Q: The target is a superoxide dismutase-like protein from Poxviridae.

Target sequence: MNLPYRYYEFNTVKYRAVCSLNGKNVKGVINIEQLQNNVVVIFGAIIGLPQGCHNLIVHELGDENNIIKTLINNYSVYYNLGKIYSNRYSIAYIYIINGEISLIGDKSVIGRSLLVYDSIENISNDTAFGIIGIC

Starting minibinder: SKLEEKIKKVEKLEDELKEELKGQKGKIIFILVSDEELEVSFSKISKDKKLKFNEDKLKKADEVSLAAVKDGKVIGEAAAKIN

This is the structural model for those sequences.
């Protein structure tokens, strides 16, 4: 029996959040569900990213006009969710199981933002940004 | 009707994905894409039950995408233009 499957089968969803990601050519919907055992499942899709790997992070706060400054200063990165993969159809399926972030308490990501990016030099075309809100 | 044609395409993709999975357990990420929005839902893989989806959103959709996920990985996927 696989642990990720067992987490869902034996744990109910306690809190829910959503983030709508928007960029120039990029659109995404990311759902965040915190289970009774406090494990967080992050799932959804992002369309319009070029084929390949992209970075997904939680920002402390979002200021779209200062994305370059916030990326250069690591103090704006609240949590690095890791690499995501956009397939040959420009679809990135998101399914991340995480035990460190939370939708509640002092560590809550509610009101923080998600950012997808490749590099500082090409921010405008391959980036998407959105605020994490309760649903 | 146009909606009925889209429903049949989604059902065909679902059947093809489930056949490829050969009875593996897990979840499906269901995605409808239109000009104005992206609809995403998440449900348990079932041999006997068809995916539930929002018919009003399907009417507007241009593309459908399915991904089966298990243990933090995509274990199958299917997509089609439906408009």
């Amino acid at each position: 029996m696989n642990l990720p499957y067992r987490y869902y089968e034996f744990n109910t969803v306690k809190y829910r959040a959503v983030c709508s990601l928007n960029g120039k050519n990029v659109k995404g919907v990311i759902n965040i569900e915190q289970l009774q055992n406090n494990v967080v499942v992050i799932f959804g899709a992002i369309i319009g990213l070029p084929q390949g790997c992209h970075n997904l992070i939680v920002h402390e706060l979002g200021d779209e006009n200062n994305i370059i400054k916030t990326l250069i200063n690591n103090y704006s990165v609240y949590y690095n969710l890791g690499k995501i993969y956009s397939n040959r159809y420009s679809i990135a399926y998101i399914y991340i199981i995480n035990g460190e972030i939370s939708l509640i308490g002092d560590k809550s990501v509610i009101g923080r933002s998600l950012l997808v990016y490749d590099s500082i030099e090409n921010i405008s075309n391959d980036t998407a940004f959105g605020i994490i809100g309760i649903c | 009707s146009k909606l009925e044609e889209k429903i049949k395409k989604v059902e065909k993709l679902e059947d093809e994905l489930k056949e490829e999975l050969k009875g593996q357990k897990g979840k499906i990420i269901f995605i409808l894409v239109s000009d104005e929005e992206l609809e995403v839902s998440f449900s348990k893989i079932s041999k006997d039950k068809k995916l539930k989806f929002n018919e009003d959103k399907l009417k507007k959709a241009d593309e459908v995408s399915l991904a089966a996920v298990k243990d933090g990985k995509v274990i199958g996927e299917a997509a089609a233009k439906i408009n």

A: All structures and binding outcomes here are computed predictions, not measurements.

Q: What do E37K, L38A and F42G, on the binder's second strand, do?

A: The variant ranks far lower than the starting design, which remains the parent. Binder L38 normally rests against target G28, V29 and I47, and F42 against target F43 and Y95, while E37 only grazes target K27. The variant has no reliable docking position, plausibly because two large hydrophobic side chains are gone.

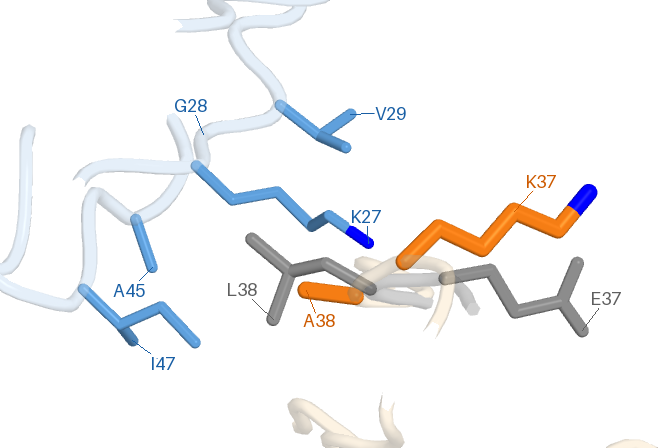
L38A and E37K are overlaid on the parent's pose, with old side chains gray, new ones orange, and target residues including K27, V29 and I47 blue. Dashes in these pictures mark polar contacts in a single prediction; the text follows the consensus of the predictions, so the two can differ.

Q: What about D35E in a loop, K44V on strand 2 and S65V on strand 3?

A: Predicted affinity decreases, and the binder's placement becomes uncertain. D35 and K44 hardly reach the target, whereas S65 lies against target Y93 and hydrogen-bonds to it. Branched valine may crowd that spot, though its effect isn't isolated.

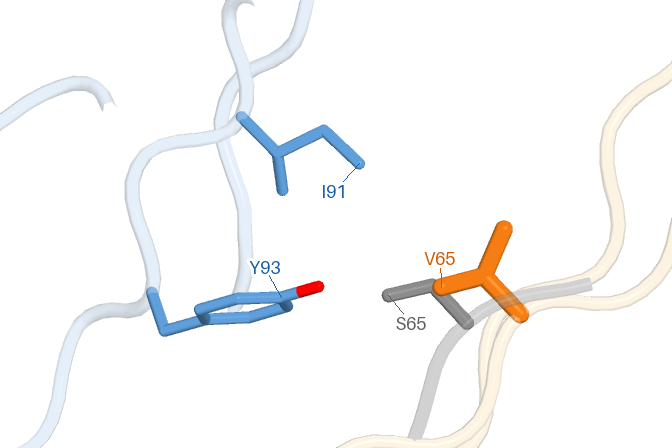
S65V is shown with target I91 and Y93.

Q: And the charge reversals K25E, in a loop, and K27E, on strand 1?

A: The ranking is essentially unchanged, so the parent stays. E25 keeps the lysine's contact with target Y5 and adds a hydrogen bond to it, plus a salt bridge to target R6. Position 27 makes only glancing contacts either way. The new polar bonds may merely repay the cost of displacing water.

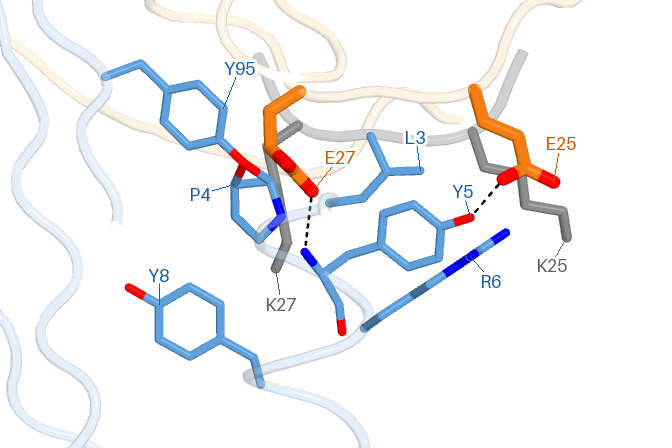
K25E and K27E appear with target Y5, R6, Y8 and Y95.

Q: How do V40E on strand 2 and D71L in a loop fare?

A: This variant ranks much lower, with no dependable complex. In the parent, V40 sits against target V29 and G44, and D71 against target P4. Burying a carboxylate on valine's nonpolar patch would be costly, although D71L may contribute too.

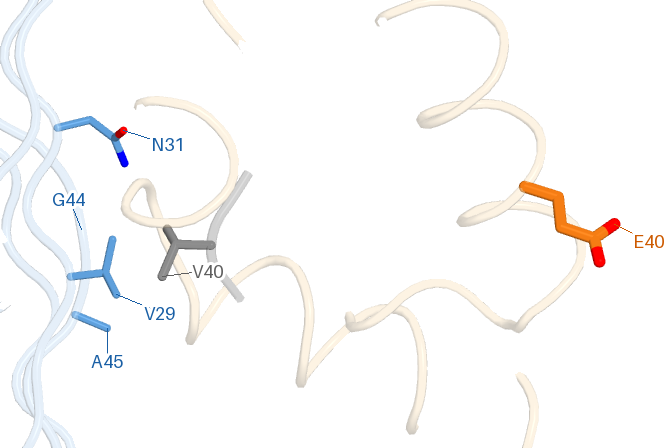
V40E is overlaid on the parent's pose beside target V29, N31, G44 and A45.

Q: What if K27E is paired with F42I?

A: Predicted affinity increases, and both substitutions enter the new parent. I42 meets target F43 and Y95 just as phenylalanine does, while E27 skims target Y5 and Y95 as well as Y8. Isoleucine is hydrophobic and suits a strand, which may help, but such similar contacts don't explain the gain.

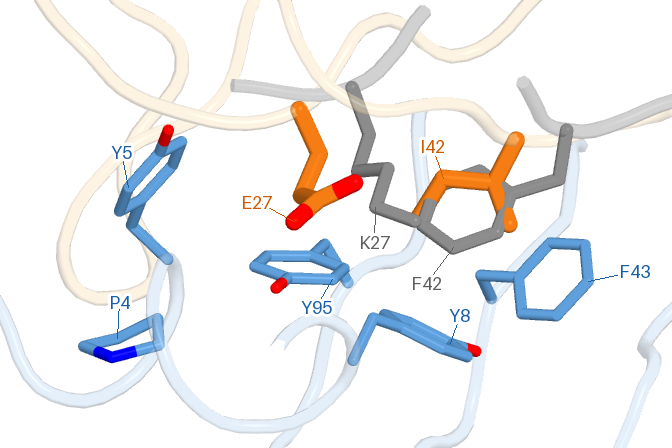
F42I and K27E are shown with target Y5, Y8, F43 and Y95.

Q: What comes of Q24E in a loop with V69N on strand 3?

A: It ranks lower than the new parent. Position 24 has no lasting target contact in either form. N69 still touches target Y95, and binder E27 gains contact with target P4, but a polar amide is probably a poorer partner than valine for the tyrosine ring.

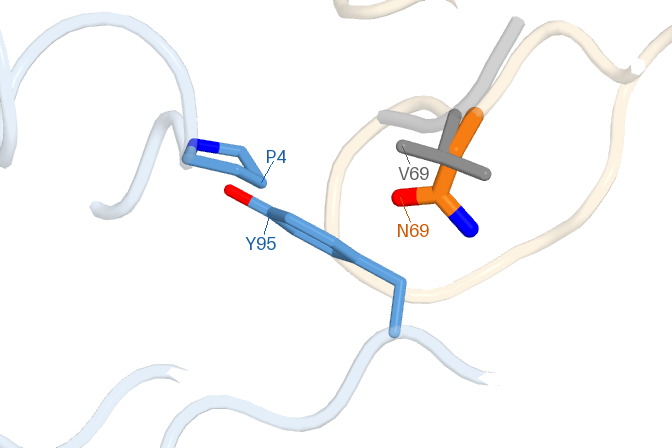
V69N appears with target P4 and Y95.

Q: How about I31Y, I42V and E77W, on strands 1, 2 and 4?

A: Predicted affinity decreases sharply, and no clear binding mode emerges. The parent's I31 covers target A45 and Y93, and its I42 covers F43 and Y95. Binder E77 leans on target Y93 while hydrogen-bonding to N87. Crowding by the new rings, reduced packing from valine and loss of that bond are all possible causes.

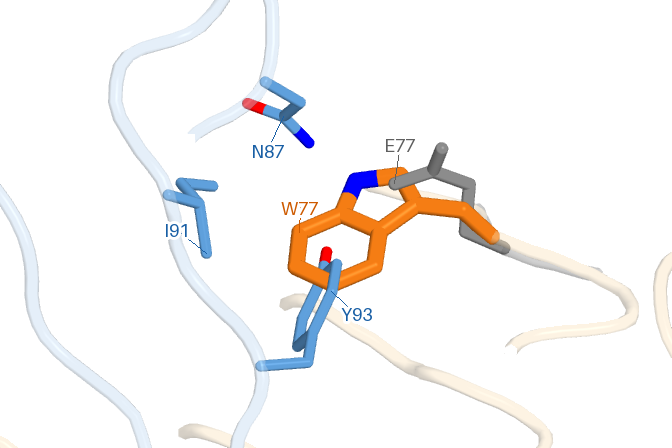
E77W is overlaid on the parent's pose near target N87, I91 and Y93.

Q: And I42M, L66R and E77L together?

A: They rank far lower, without a trustworthy placement. Methionine brings more flexibility to the site facing target F43 and Y95, and leucine cannot reproduce E77's hydrogen bond to target N87. Binder L66, on strand 3, only brushes target Y93, so arginine there might instead disturb the binder's own packing.

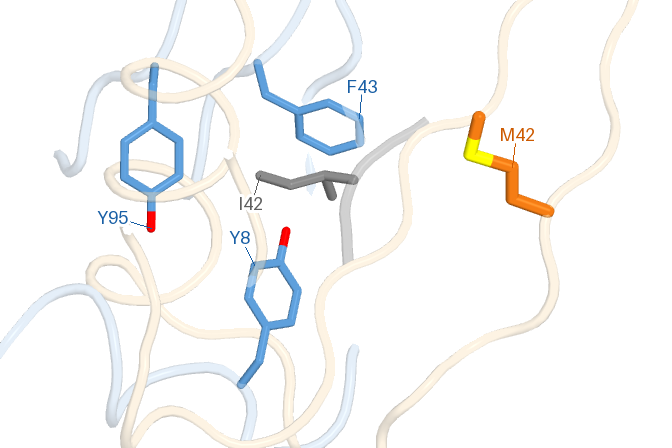
I42M is overlaid on the parent's pose with target Y8, F43 and Y95.

Q: What happens with E27K and V33D on strand 1, plus A67L on strand 3?

A: There is a large decrease in predicted affinity, and the docking is unresolved. E27 and V33 touch the target only lightly in the parent, while A67 sits directly against target Y93. Leucine may be too big there, and aspartate would put a charge near hydrophobic target I47.

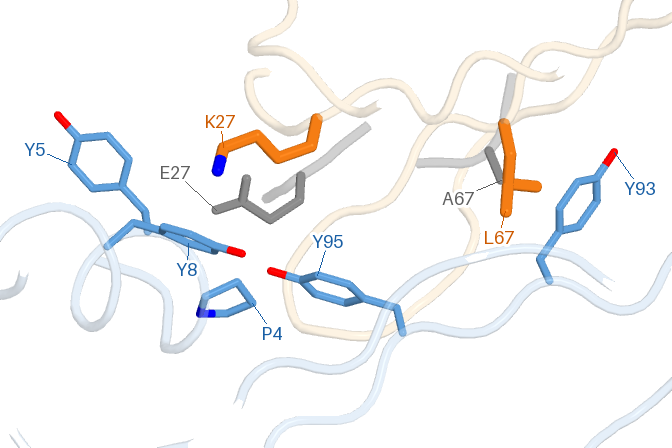
E27K and A67L are shown with target Y5, Y8, Y93 and Y95.

Q: What about V33L with E37Q?

A: Predicted affinity holds about level, and neither is carried forward. Leucine grazes target I47 as valine does, and position 37 has no persistent contact before or after. These peripheral sites seem to tolerate conservative substitutions.

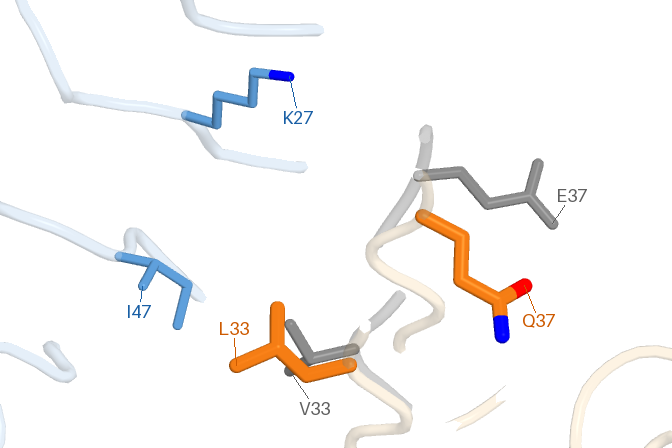
V33L and E37Q appear with target K27 and I47.

Q: How does S65E with E77K compare?

A: It ranks far below the parent and cannot be placed with confidence. Both original side chains make hydrogen bonds, S65 to target Y93 and E77 to target N87. Glutamate may be too long and charged for position 65, while lysine at 77 cannot accept a hydrogen bond as a carboxylate can.

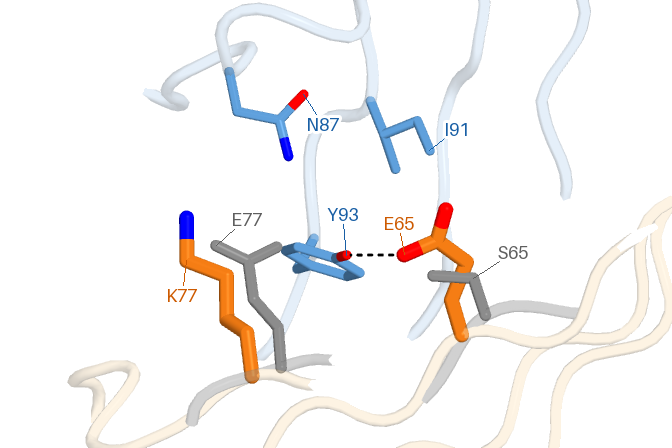
S65E and E77K are shown with target N87, I91 and Y93.

Q: And S34H, in a loop, with A67V?

A: Predicted affinity decreases. Neither residue at 34 engages the target steadily. V67 keeps alanine's contact with target Y93, but binder S65 loses its hydrogen bond to that tyrosine, while binder E27 gains one to target Y95. Extra bulk at 67 may disturb the fit around Y93, consistent with the variant containing A67L.

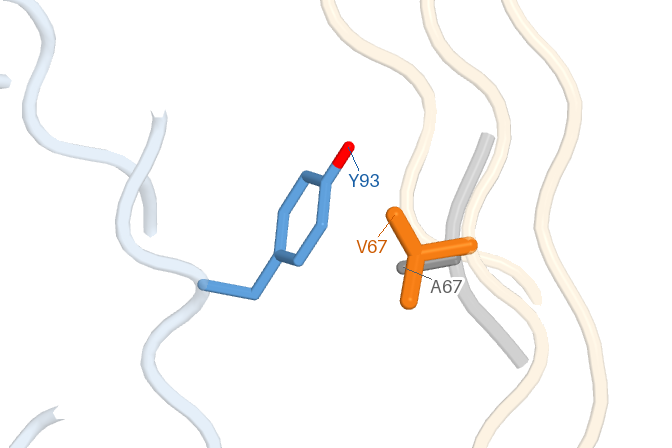
A67V is shown beside target Y93.

Q: What do L38Y and E77T give?

A: A much lower ranking, with no well-defined complex. Tyrosine may not fit where leucine nestles against target G28, V29 and I47. Threonine can hydrogen-bond, but is probably too short to reach target N87 as glutamate does.

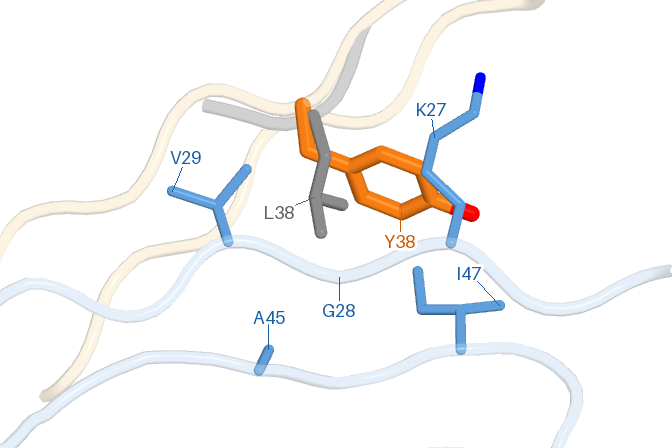
L38Y is overlaid on the parent's pose beside target G28, V29 and I47.

Q: What about E37F with V69R?

A: Predicted affinity decreases steeply, leaving the bound arrangement in doubt. E37 has no stable contact to lose, but V69 lies against target Y95. A long, charged arginine may suit that site poorly, echoing the variant with V69N, although phenylalanine could also interfere.

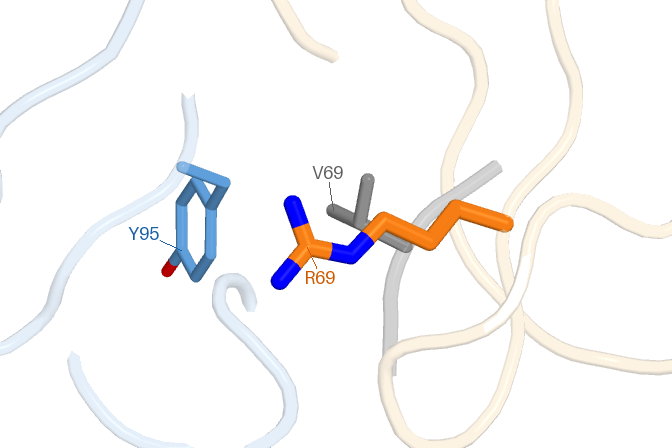
V69R appears beside target Y95.

Q: How does L66R fare alongside D71S?

A: The pair ranks far lower and yields no convincing pose. Serine may lose the hydrogen bond that D71 makes to target N2 in this parent. L66 scarcely meets target Y93, yet both variants containing L66R drop heavily, so it may support the binder's fold. Neither tests it alone.

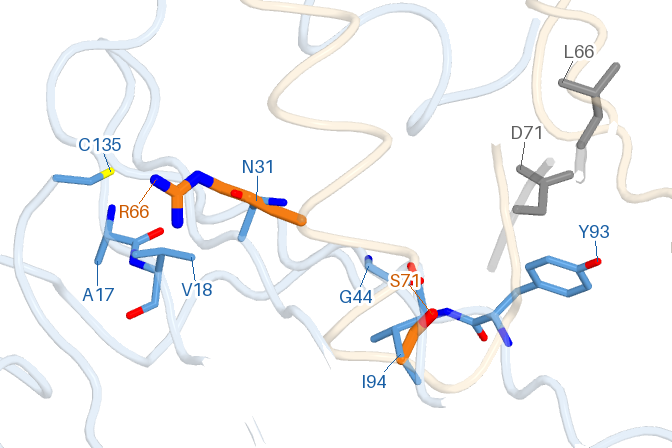
L66R and D71S are overlaid on the parent's pose, with target residues including G44, Y93 and I94.

Q: What happens with K25E, S65A and, on strand 4, A79S?

A: Predicted affinity increases greatly, and this variant becomes the parent. A65 trades serine's hydrogen bond to target Y93 for nonpolar contact with it. S79 lightly touches target Y89, I91 and Y93, where alanine has no steady contact, and position 25 lets go of target Y5. Elsewhere, binder L38 gains contact with target K27, and binder V40 with target F43.

A small methyl group against Y93 may let the sheet settle better, which would fit the lower ranks of variants with bulkier valine or glutamate at 65. Still, the three substitutions cannot be separated.

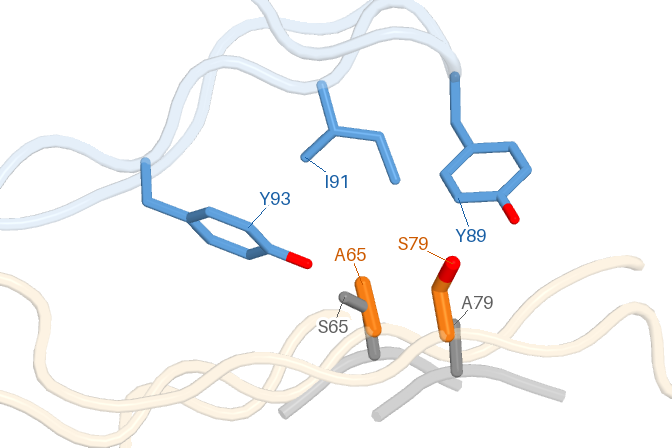
S65A and A79S are shown with target Y89, I91 and Y93.

Q: And V69K with E77M?

A: That variant ranks far lower, and its position on the target is unclear. Lysine brings charge to valine's contact with target Y95. Methionine might still lie against target Y93, but cannot replace glutamate's hydrogen bond to target N87. Either change could account for the drop.

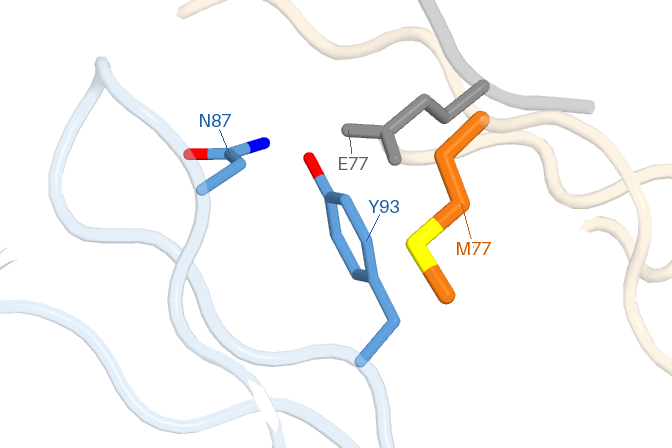
E77M appears with target N87 and Y93.

Q: What about E27A and I29V on strand 1, with L66I?

A: Predicted affinity decreases. A27 touches target Y5 and Y95 but lacks glutamate's hydrogen bond to the Y5 backbone. V29 rests on target Y93, replacing isoleucine's faint contacts with F43, G44, I94 and Y95, while binder position 66 stays marginal. Binder V40 also loses its packing against target V29 and F43, suggesting that these modest changes shift how the sheet sits.

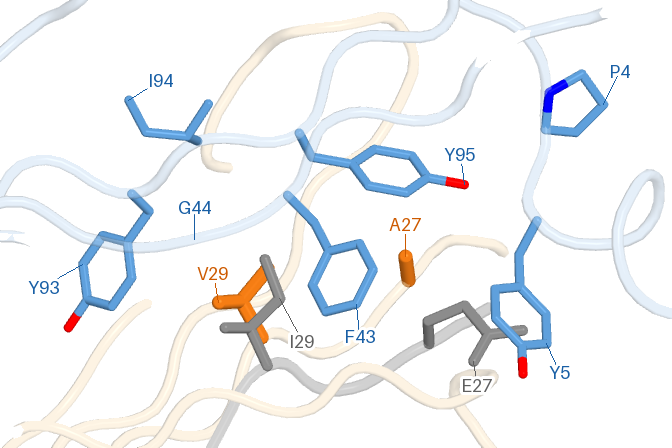
E27A and I29V are shown with target Y5, F43, Y93 and Y95.

Q: How do E27K and E37V do?

A: They rank higher, and both are kept. V37 lies against target G28, V29 and I47, whereas glutamate only skims target K27. Binder L38 meanwhile gives up target K27, G28 and I47, so valine appears to take over that largely nonpolar patch. The restored binder K27 rests on target Y8, replacing glutamate's packing and hydrogen bond at Y5. The new hydrophobic contact is a plausible reason for the gain, but neither substitution is isolated.

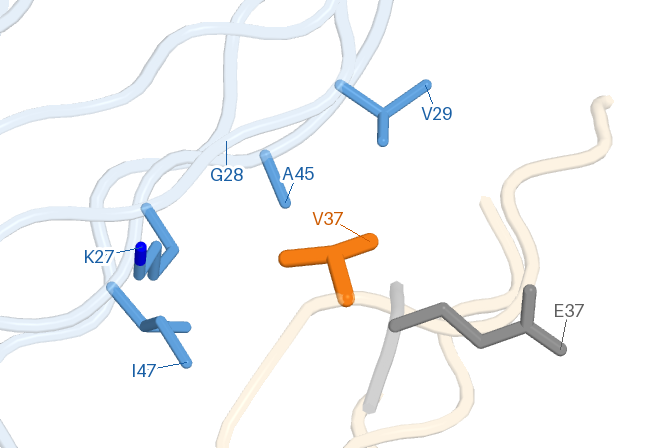
E37V is shown with target G28, V29 and I47, with the old binder overlaid on the new pose.

Q: Which design ranks highest overall?

A: The one carrying K25E, E37V, F42I, S65A and A79S, with position 27 back to lysine. It ranks far higher than the start, and its interface is predicted with confidence.

Final sequence: SKLEEKIKKVEKLEDELKEELKGQEGKIIFILVSDEVLEVSISKISKDKKLKFNEDKLKKADEVALAAVKDGKVIGEASAKIN

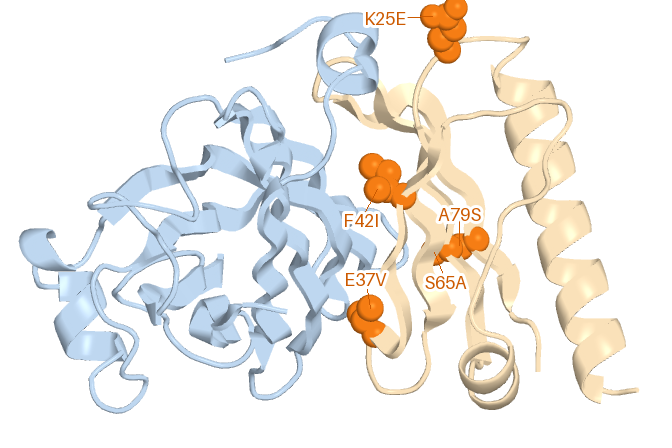
The final complex has the target in pale blue and the binder in pale orange, with side chains that differ from the start as orange spheres.

Q: What does this target want from a binder?

A: The predictions favor a sheet of compact hydrophobic side chains. Binder V37 and V33 cover the patch around target I47, binder V40 meets target V29, F43 and G44, and binder I31 spans target A45 and Y93. Binder I29, I42 and V69 gather around target Y95, with I42 also reaching F43. Facing target Y93, the favored design has small alanines at 65 and 67.

Polar contacts complete the interface. Binder E77 hydrogen-bonds to target N87, and every variant replacing it ranks far lower, though always with other substitutions. In the final model, binder K44 forms a salt bridge with target E9, while binder E25 and K27 rest on target Y5 and Y8.

Because the substitutions come in groups, the cautions are inferences. The predictions favor keeping glutamate at 77 and a hydrophobic residue at 66, and avoiding extra bulk at 65 and 67, polar or charged groups at 40 and 69, and the stripping of hydrophobic side chains from strand 2.